# Side-chain replacements in a nanobody against a Butyrivibrio immunity protein

The target is the self-protective colicin-like immunity protein from an unclassified Butyrivibrio.

Target sequence: MEKVLGLFKELLQFFKNYGDSRITPQYKSLQGAIEYLESDALEEDKVDCIEACYRSLYPPREGLSEFYVFNKDADRMNEINSELERIKGELGRAVAAVLDQ

Starting nanobody sequence: DVQLVESGGGVVQPGGSLRLSCVASGYTISNSDLGWYRQAPGKEREKVAHILFFGLTSYADSAKGRFTISRDESKNTVYLQMNSLRPEDTAAYYCRAYDLREAALYWGQGTLVTVSS

A model of the two together, with the target as the first chain:
Amino acid sequence: MEKVLGLFKELLQFFKNYGDSRITPQYKSLQGAIEYLESDALEEDKVDCIEACYRSLYPPREGLSEFYVFNKDADRMNEINSELERIKGELGRAVAAVLDQ
Amino acid sequence: DVQLVESGGGVVQPGGSLRLSCVASGYTISNSDLGWYRQAPGKEREKVAHILFFGLTSYADSAKGRFTISRDESKNTVYLQMNSLRPEDTAAYYCRAYDLREAALYWGQGTLVTVSS
């Protein structure tokens, strides 16, 4: 639970630094989920929130499925997008651990 | 006093549809997480669908693509639209509400759904 919350916060901060209108729905979903996970909601409902928020990050052909950051400096662009890929990978694993089938 | 009253259950053939309603009284559902659970004889109660207070929905794998949860705040009501019903959907269906402001959990008394040929 707390690892996913931390990674949602990291992703939200990444979007604050580098995002644009392409990921506005994902940004809003993250804001809502973070607020919810920090509330007095029931733990089982927080798990549902994590699953639903994570799914909303990856709609077909938009969101995190196709998002990357453009920068005129190629080295800087690679650095920024490598950080995004780290966050995405860690988040996927943390979410899978919370949803433990 | 808070009360949740379910309706819309009944007997239906496989492939049929039902719409369950849950009317809340004694409080307003606007700041609540709402859900539908079900329990078949001899089995544990399981989540079917949730709608969180900020609009996010979640479904059990068995319900995805067939069931839709929604709410109407003007009627203080939560719904479960059930399509393409199967015999394994036979259960008592319960409305659940969690009031985030009061930290209070409420359950309805249940409505029976029977899917049989």

All structures and changes in binding described here are computed predictions, not measurements.

## Leu100→Gln

The binder's Leu100 (numbered sequentially along the chain) lies in CDR3 and rests against Ala41 in a target loop. Checked in silico, glutamine here looks like a downgrade, and the starting design remains the incumbent. The variant cannot be placed reliably on the target, so no contacts are available to explain the loss.

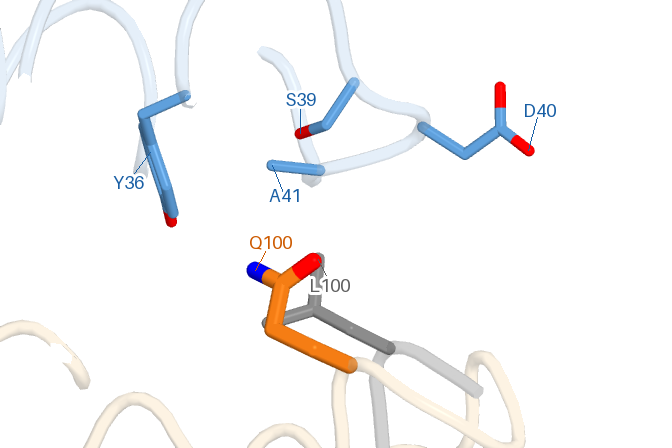
Leu100→Gln, with the old side chain in gray, the new one in orange, and target Tyr36, Ser39, Asp40 and Ala41 in blue. In every panel, a dashed line is a polar contact in that particular model; only those that persist from model to model count as bonds in the text.

## Leu52→Tyr

In CDR2, Leu52 touches the target's helical residues Tyr36 and Cys49. Predicted binding after replacement with tyrosine is far better than the incumbent's, and Tyr52 is carried forward.

The ring keeps both contacts, lies against target Asp48, and hydrogen-bonds to Asp48 and the Cys49 backbone. Elsewhere, binder Phe53, Ser58 and Leu100 gain interactions, while Tyr37 and His50 lose hydrogen bonds and Lys64 loses a salt bridge. Tyrosine probably suits this site because it offers a broad nonpolar face together with a hydroxyl for the polar groups nearby.

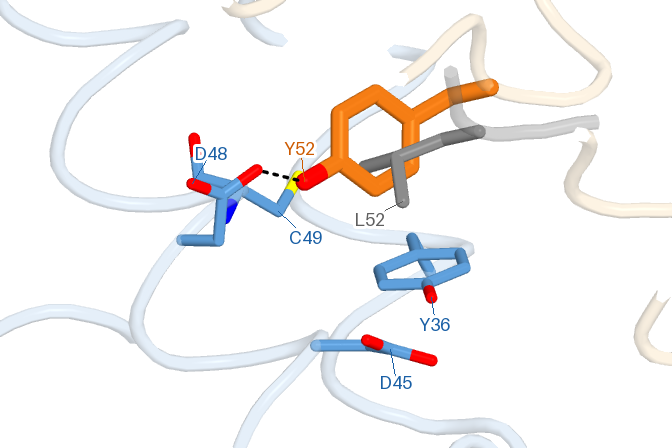
Leu52→Tyr beside target Tyr36, Asp45, Asp48 and Cys49.

## Phe54→Ile

Phe54 of CDR2 spreads over target Gly32, Ala33, Tyr36 and Cys49. Modelled affinity with isoleucine stands far below that of the incumbent, which is retained. No dependable pose emerges. Glycine and alanine leave a shallow surface on a helix, and a flat ring plausibly covers it better than a shorter, branched side chain.

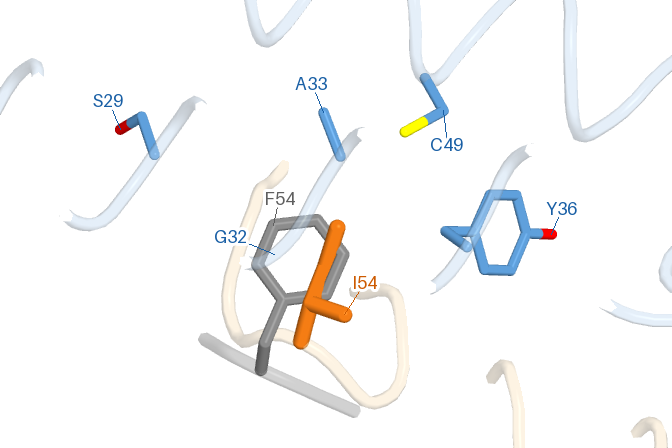
Phe54→Ile with target Ser29, Gly32, Ala33, Tyr36 and Cys49.

## Tyr98→Arg

Tyr98 in CDR3 hydrogen-bonds to the backbone of target Asp40 and leans on Ala41 and Leu42. The arginine variant's predicted grip is about as tight as before, so tyrosine stays. Arginine preserves the backbone bond and the Ala41 contact but not the one with Leu42, and neighboring contacts shift. An aromatic ring appears dispensable here when another long hydrogen-bond donor takes its place.

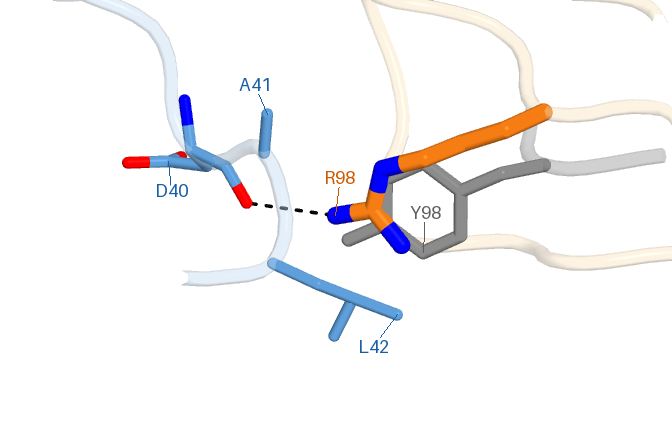
Tyr98→Arg near target Asp40, Ala41 and Leu42.

## Leu100→Gln alongside Tyr52

In the incumbent, binder Leu100 now touches target Tyr36 as well as Ala41. With glutamine, the binder is predicted to hold the target more firmly, and this variant becomes the incumbent.

Gln100 hydrogen-bonds to target Ser39 and the Asp40 backbone and fits against Asp40 and Ala41, while binder Tyr98 gives up its own bond to that backbone. The same replacement is unfavorable in the starting design, which differs only at position 52. Tyr52 may settle the binder in a position from which the amide can reach its partners.

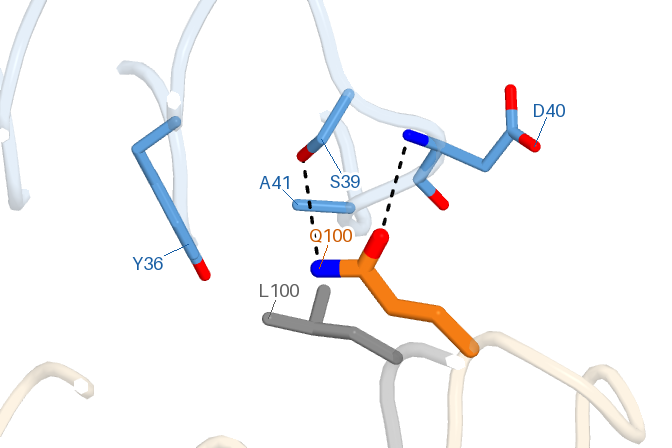
Leu100→Gln among target Tyr36, Ser39, Asp40 and Ala41.

## Tyr52→Lys

Binder Tyr52 lies against target Tyr36 and Cys49, with hydrogen bonds to Asp48 and the backbones of Asp45 and Cys49. In silico, lysine looks like a severe downgrade and is not kept. The variant has no well-defined placement. Although a positive charge might seem suited to the nearby aspartates, it apparently cannot substitute for the ring and its hydroxyl.

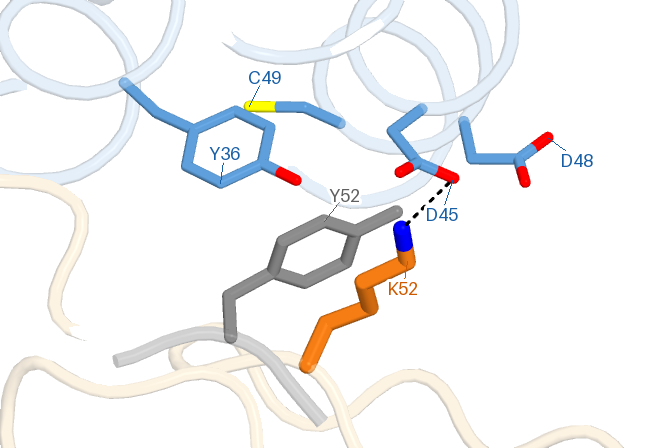
Tyr52→Lys with target Tyr36, Asp45, Asp48 and Cys49.

## Arg96→Gln

Arg96 of CDR3 forms a salt bridge with target Asp45. Computed binding with glutamine is far worse than the incumbent's, and arginine stays. The variant's position on the target is uncertain, but a shorter, neutral side chain cannot form the salt bridge, which likely accounts for part of the loss.

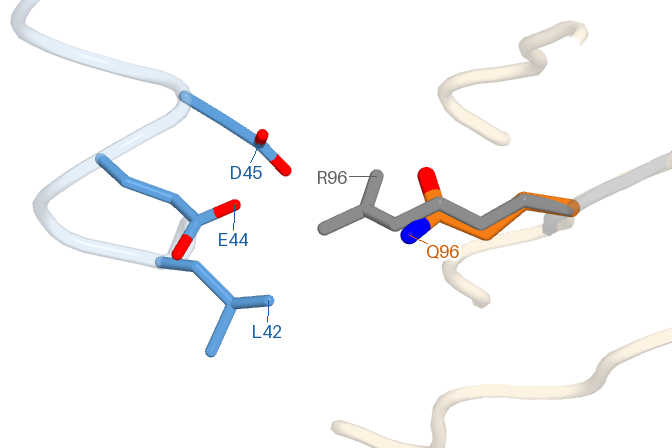
Arg96→Gln, with the variant laid onto the earlier design's pose, near target Leu42, Glu44 and Asp45.

## Arg96→Lys

Lysine keeps the positive charge with which binder Arg96 pairs with target Asp45. Predicted affinity after this replacement stands far below the incumbent's, so arginine again remains.

Lys96 still bridges to Asp45. Binder Gln100, however, loses both hydrogen bonds and its packing against target Asp40, touching Tyr36 instead. Charge alone thus seems insufficient. Arginine's reach and broad guanidinium group may hold CDR3 in the arrangement that Gln100 needs.

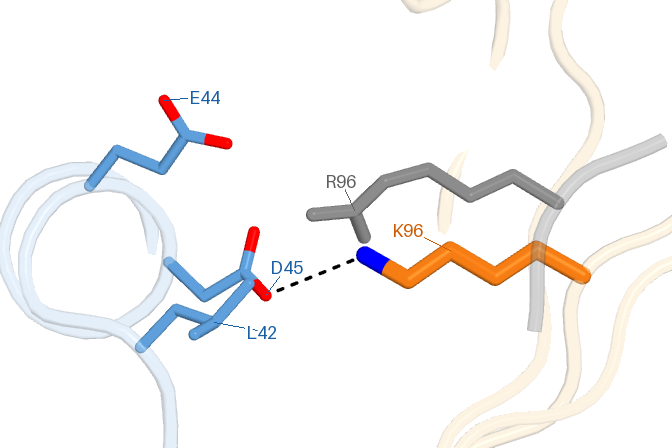
Arg96→Lys near target Leu42, Glu44 and Asp45.

## Phe53→Leu

Phe53 in CDR2 rests on target Glu35 and Tyr36. The leucine variant's modelled grip is looser than before, and it is set aside. Leu53 makes no consistent contact with the target, suggesting that this position needs the reach of a ring more than hydrophobicity as such.

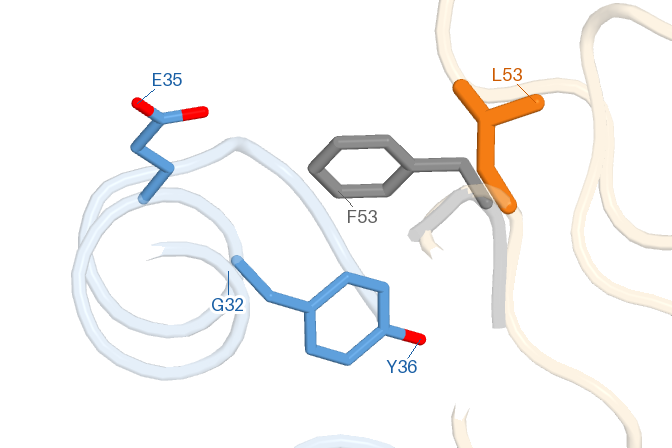
Phe53→Leu beside target Gly32, Glu35 and Tyr36.

## Asp33→Met

Asp33 of CDR1 touches and hydrogen-bonds to target Tyr36, and sits close to the similarly charged Asp45. With methionine, the binder is expected to hold the target more firmly, and Met33 joins the incumbent.

Methionine packs against both Tyr36 and Asp45. Binder His50 also gains packing and a hydrogen bond with target Asp48, while binder Lys47 stops packing there. Relief of the repulsion between two carboxylates, together with the added packing, probably outweighs the lost bond to Tyr36.

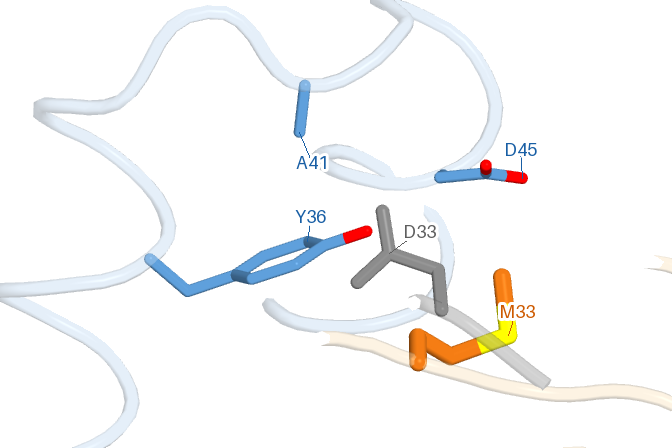
Asp33→Met with target Tyr36, Ala41 and Asp45.

## Phe54→Val

Binder Phe54 now covers target Ser29, Gly32 and Ala33. Evaluated computationally, valine looks like a downgrade, and the incumbent stands. Val54 finds no lasting contact, binder Phe53 comes away from target Glu35 and Tyr36, and binder His50 no longer packs against Asp48. The large ring seems to support its neighbors' contacts as well as its own.

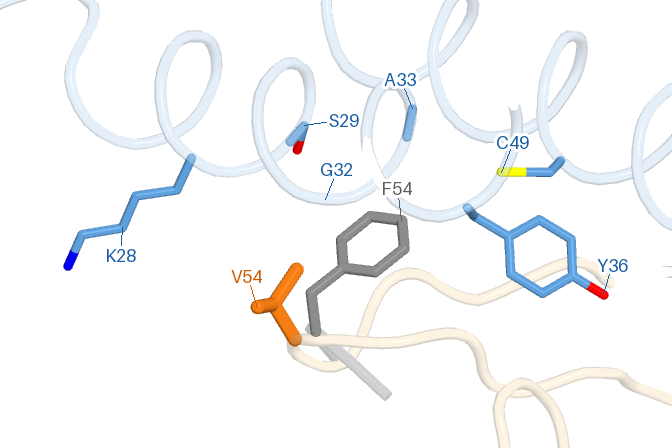
Phe54→Val with target residues including Ser29, Gly32, Ala33 and Tyr36.

## Tyr52→Asn

This variant puts a small amide in place of binder Tyr52, which touches target Tyr36 and hydrogen-bonds to Asp48 and the Asp45 and Cys49 backbones. Predicted binding is far worse than the incumbent's, and tyrosine is kept. No trustworthy pose results. Asparagine can form hydrogen bonds, but is presumably too short to span these partners or fill the space between them.

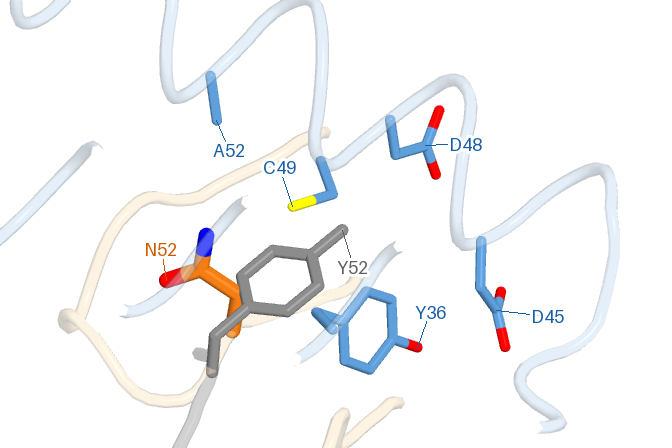
Tyr52→Asn among target Tyr36, Asp45, Asp48, Cys49 and Ala52.

## Met33→Leu

Binder Met33 lies against target Tyr36 and Asp45. Computed affinity with leucine stands roughly level with the incumbent's, so methionine stays. Leucine touches the same two residues, although binder Gln100 loses its packing on target Asp40. The position appears to favor an uncharged, nonpolar side chain of about this size, with no special need for sulfur.

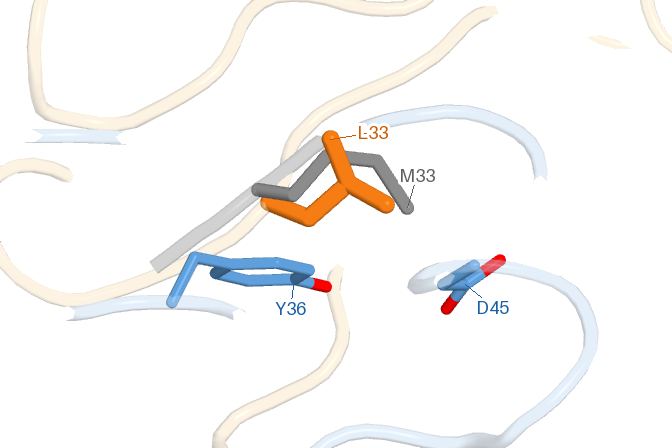
Met33→Leu beside target Tyr36 and Asp45.

## Leu56→Phe

Leu56 in CDR2 meets Ala52 and Cys53 on a target helix. The phenylalanine variant's predicted grip is much looser than before, and leucine is retained.

The ring keeps both contacts and adds target Cys49, but binder Phe54 loses touch with target Ser29 and Ala33. The extra bulk may displace Phe54 from its patch, so that a local gain in contact comes at a greater cost next door.

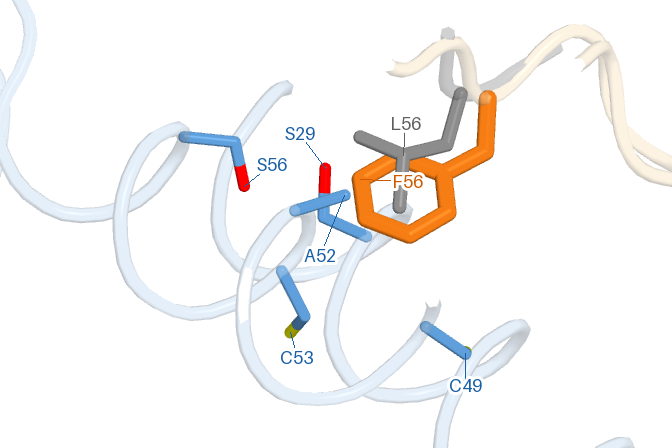
Leu56→Phe with target Ser29, Cys49, Ala52, Cys53 and Ser56.

## Phe54→Pro

Proline replaces the binder ring that covers target Ser29, Gly32 and Ala33. With it, the binder is modelled as holding the target less firmly, and Phe54 stays. Like valine, proline makes no stable contact, and binder His50 and Phe53 lose the same packing. That resemblance points to the missing ring, more than proline's backbone constraint, as the likely cause.

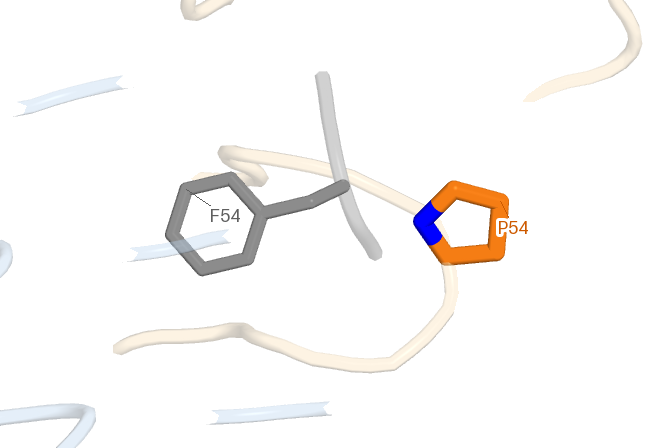
Phe54→Pro, with the old binder laid onto the new pose and no target residue close enough to be drawn.

## His50→Tyr

His50 of CDR2 touches and hydrogen-bonds to target Asp48. Checked in silico, tyrosine looks like a step down and is not adopted. It still rests on Asp48, but its hydrogen bond goes to target Asp45. Histidine's shorter reach may suit the site better, though the contacts do not clearly explain the difference.

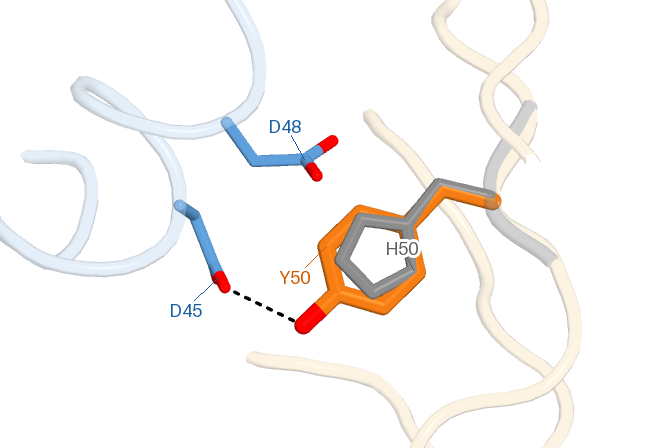
His50→Tyr near target Asp45 and Asp48.

## Phe53→Tyr

Binder Phe53 lies across target Gly32, Glu35 and Tyr36. Predicted binding with tyrosine is on par with that of the incumbent, which is kept. Tyr53 hydrogen-bonds to Glu35 in place of the earlier packing, and binder Phe54 loses contact with target Ser29. The new bond and the lost packing may roughly cancel.

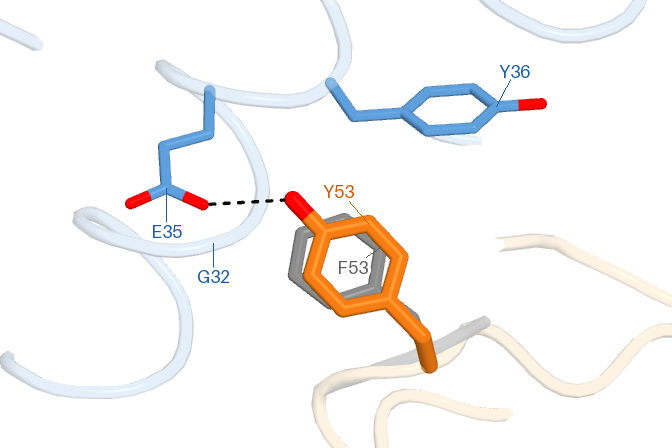
Phe53→Tyr beside target Gly32, Glu35 and Tyr36.

## Asp33→Met/Leu52→Tyr/Leu100→Gln

The best design overall carries Asp33→Met/Leu52→Tyr/Leu100→Gln. Its predicted binding is far better than that of the starting nanobody, and its interface is modelled with confidence.

Final sequence: DVQLVESGGGVVQPGGSLRLSCVASGYTISNSMLGWYRQAPGKEREKVAHIYFFGLTSYADSAKGRFTISRDESKNTVYLQMNSLRPEDTAAYYCRAYDQREAALYWGQGTLVTVSS

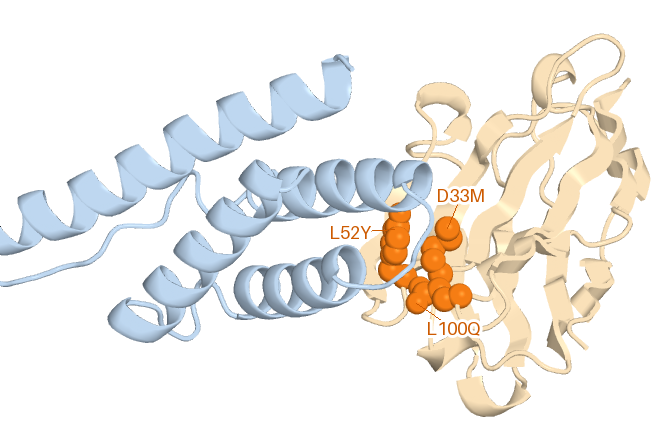
The whole final complex, with the target in pale blue, the binder in pale orange, and the side chains that differ from the start as orange spheres.

## What this target asks of a binder

The predictions favor an aromatic CDR2 laid against the target's helices. Binder position 52 does best with tyrosine, which combines packing with hydrogen bonds around target Tyr36, Asp48 and Cys49. Position 54 prefers phenylalanine over the small target residues Ser29, Gly32 and Ala33, and position 53 accepts phenylalanine or tyrosine. Larger is not always better, since the binder fares better with Leu56 than phenylalanine and with His50 than tyrosine.

Facing the target's acidic Glu44 and Asp45, the models favor arginine at binder position 96 and methionine or leucine at 33. Along the target loop from Ser39 to Leu42, binder position 98 tolerates tyrosine or arginine, and glutamine helps at 100 once Tyr52 is present.

The predictions argue against removing the binder's rings at 52, 53 or 54, adding bulk at 56, leaving aspartate at 33 beside target Asp45, or treating lysine as equivalent to arginine at 96.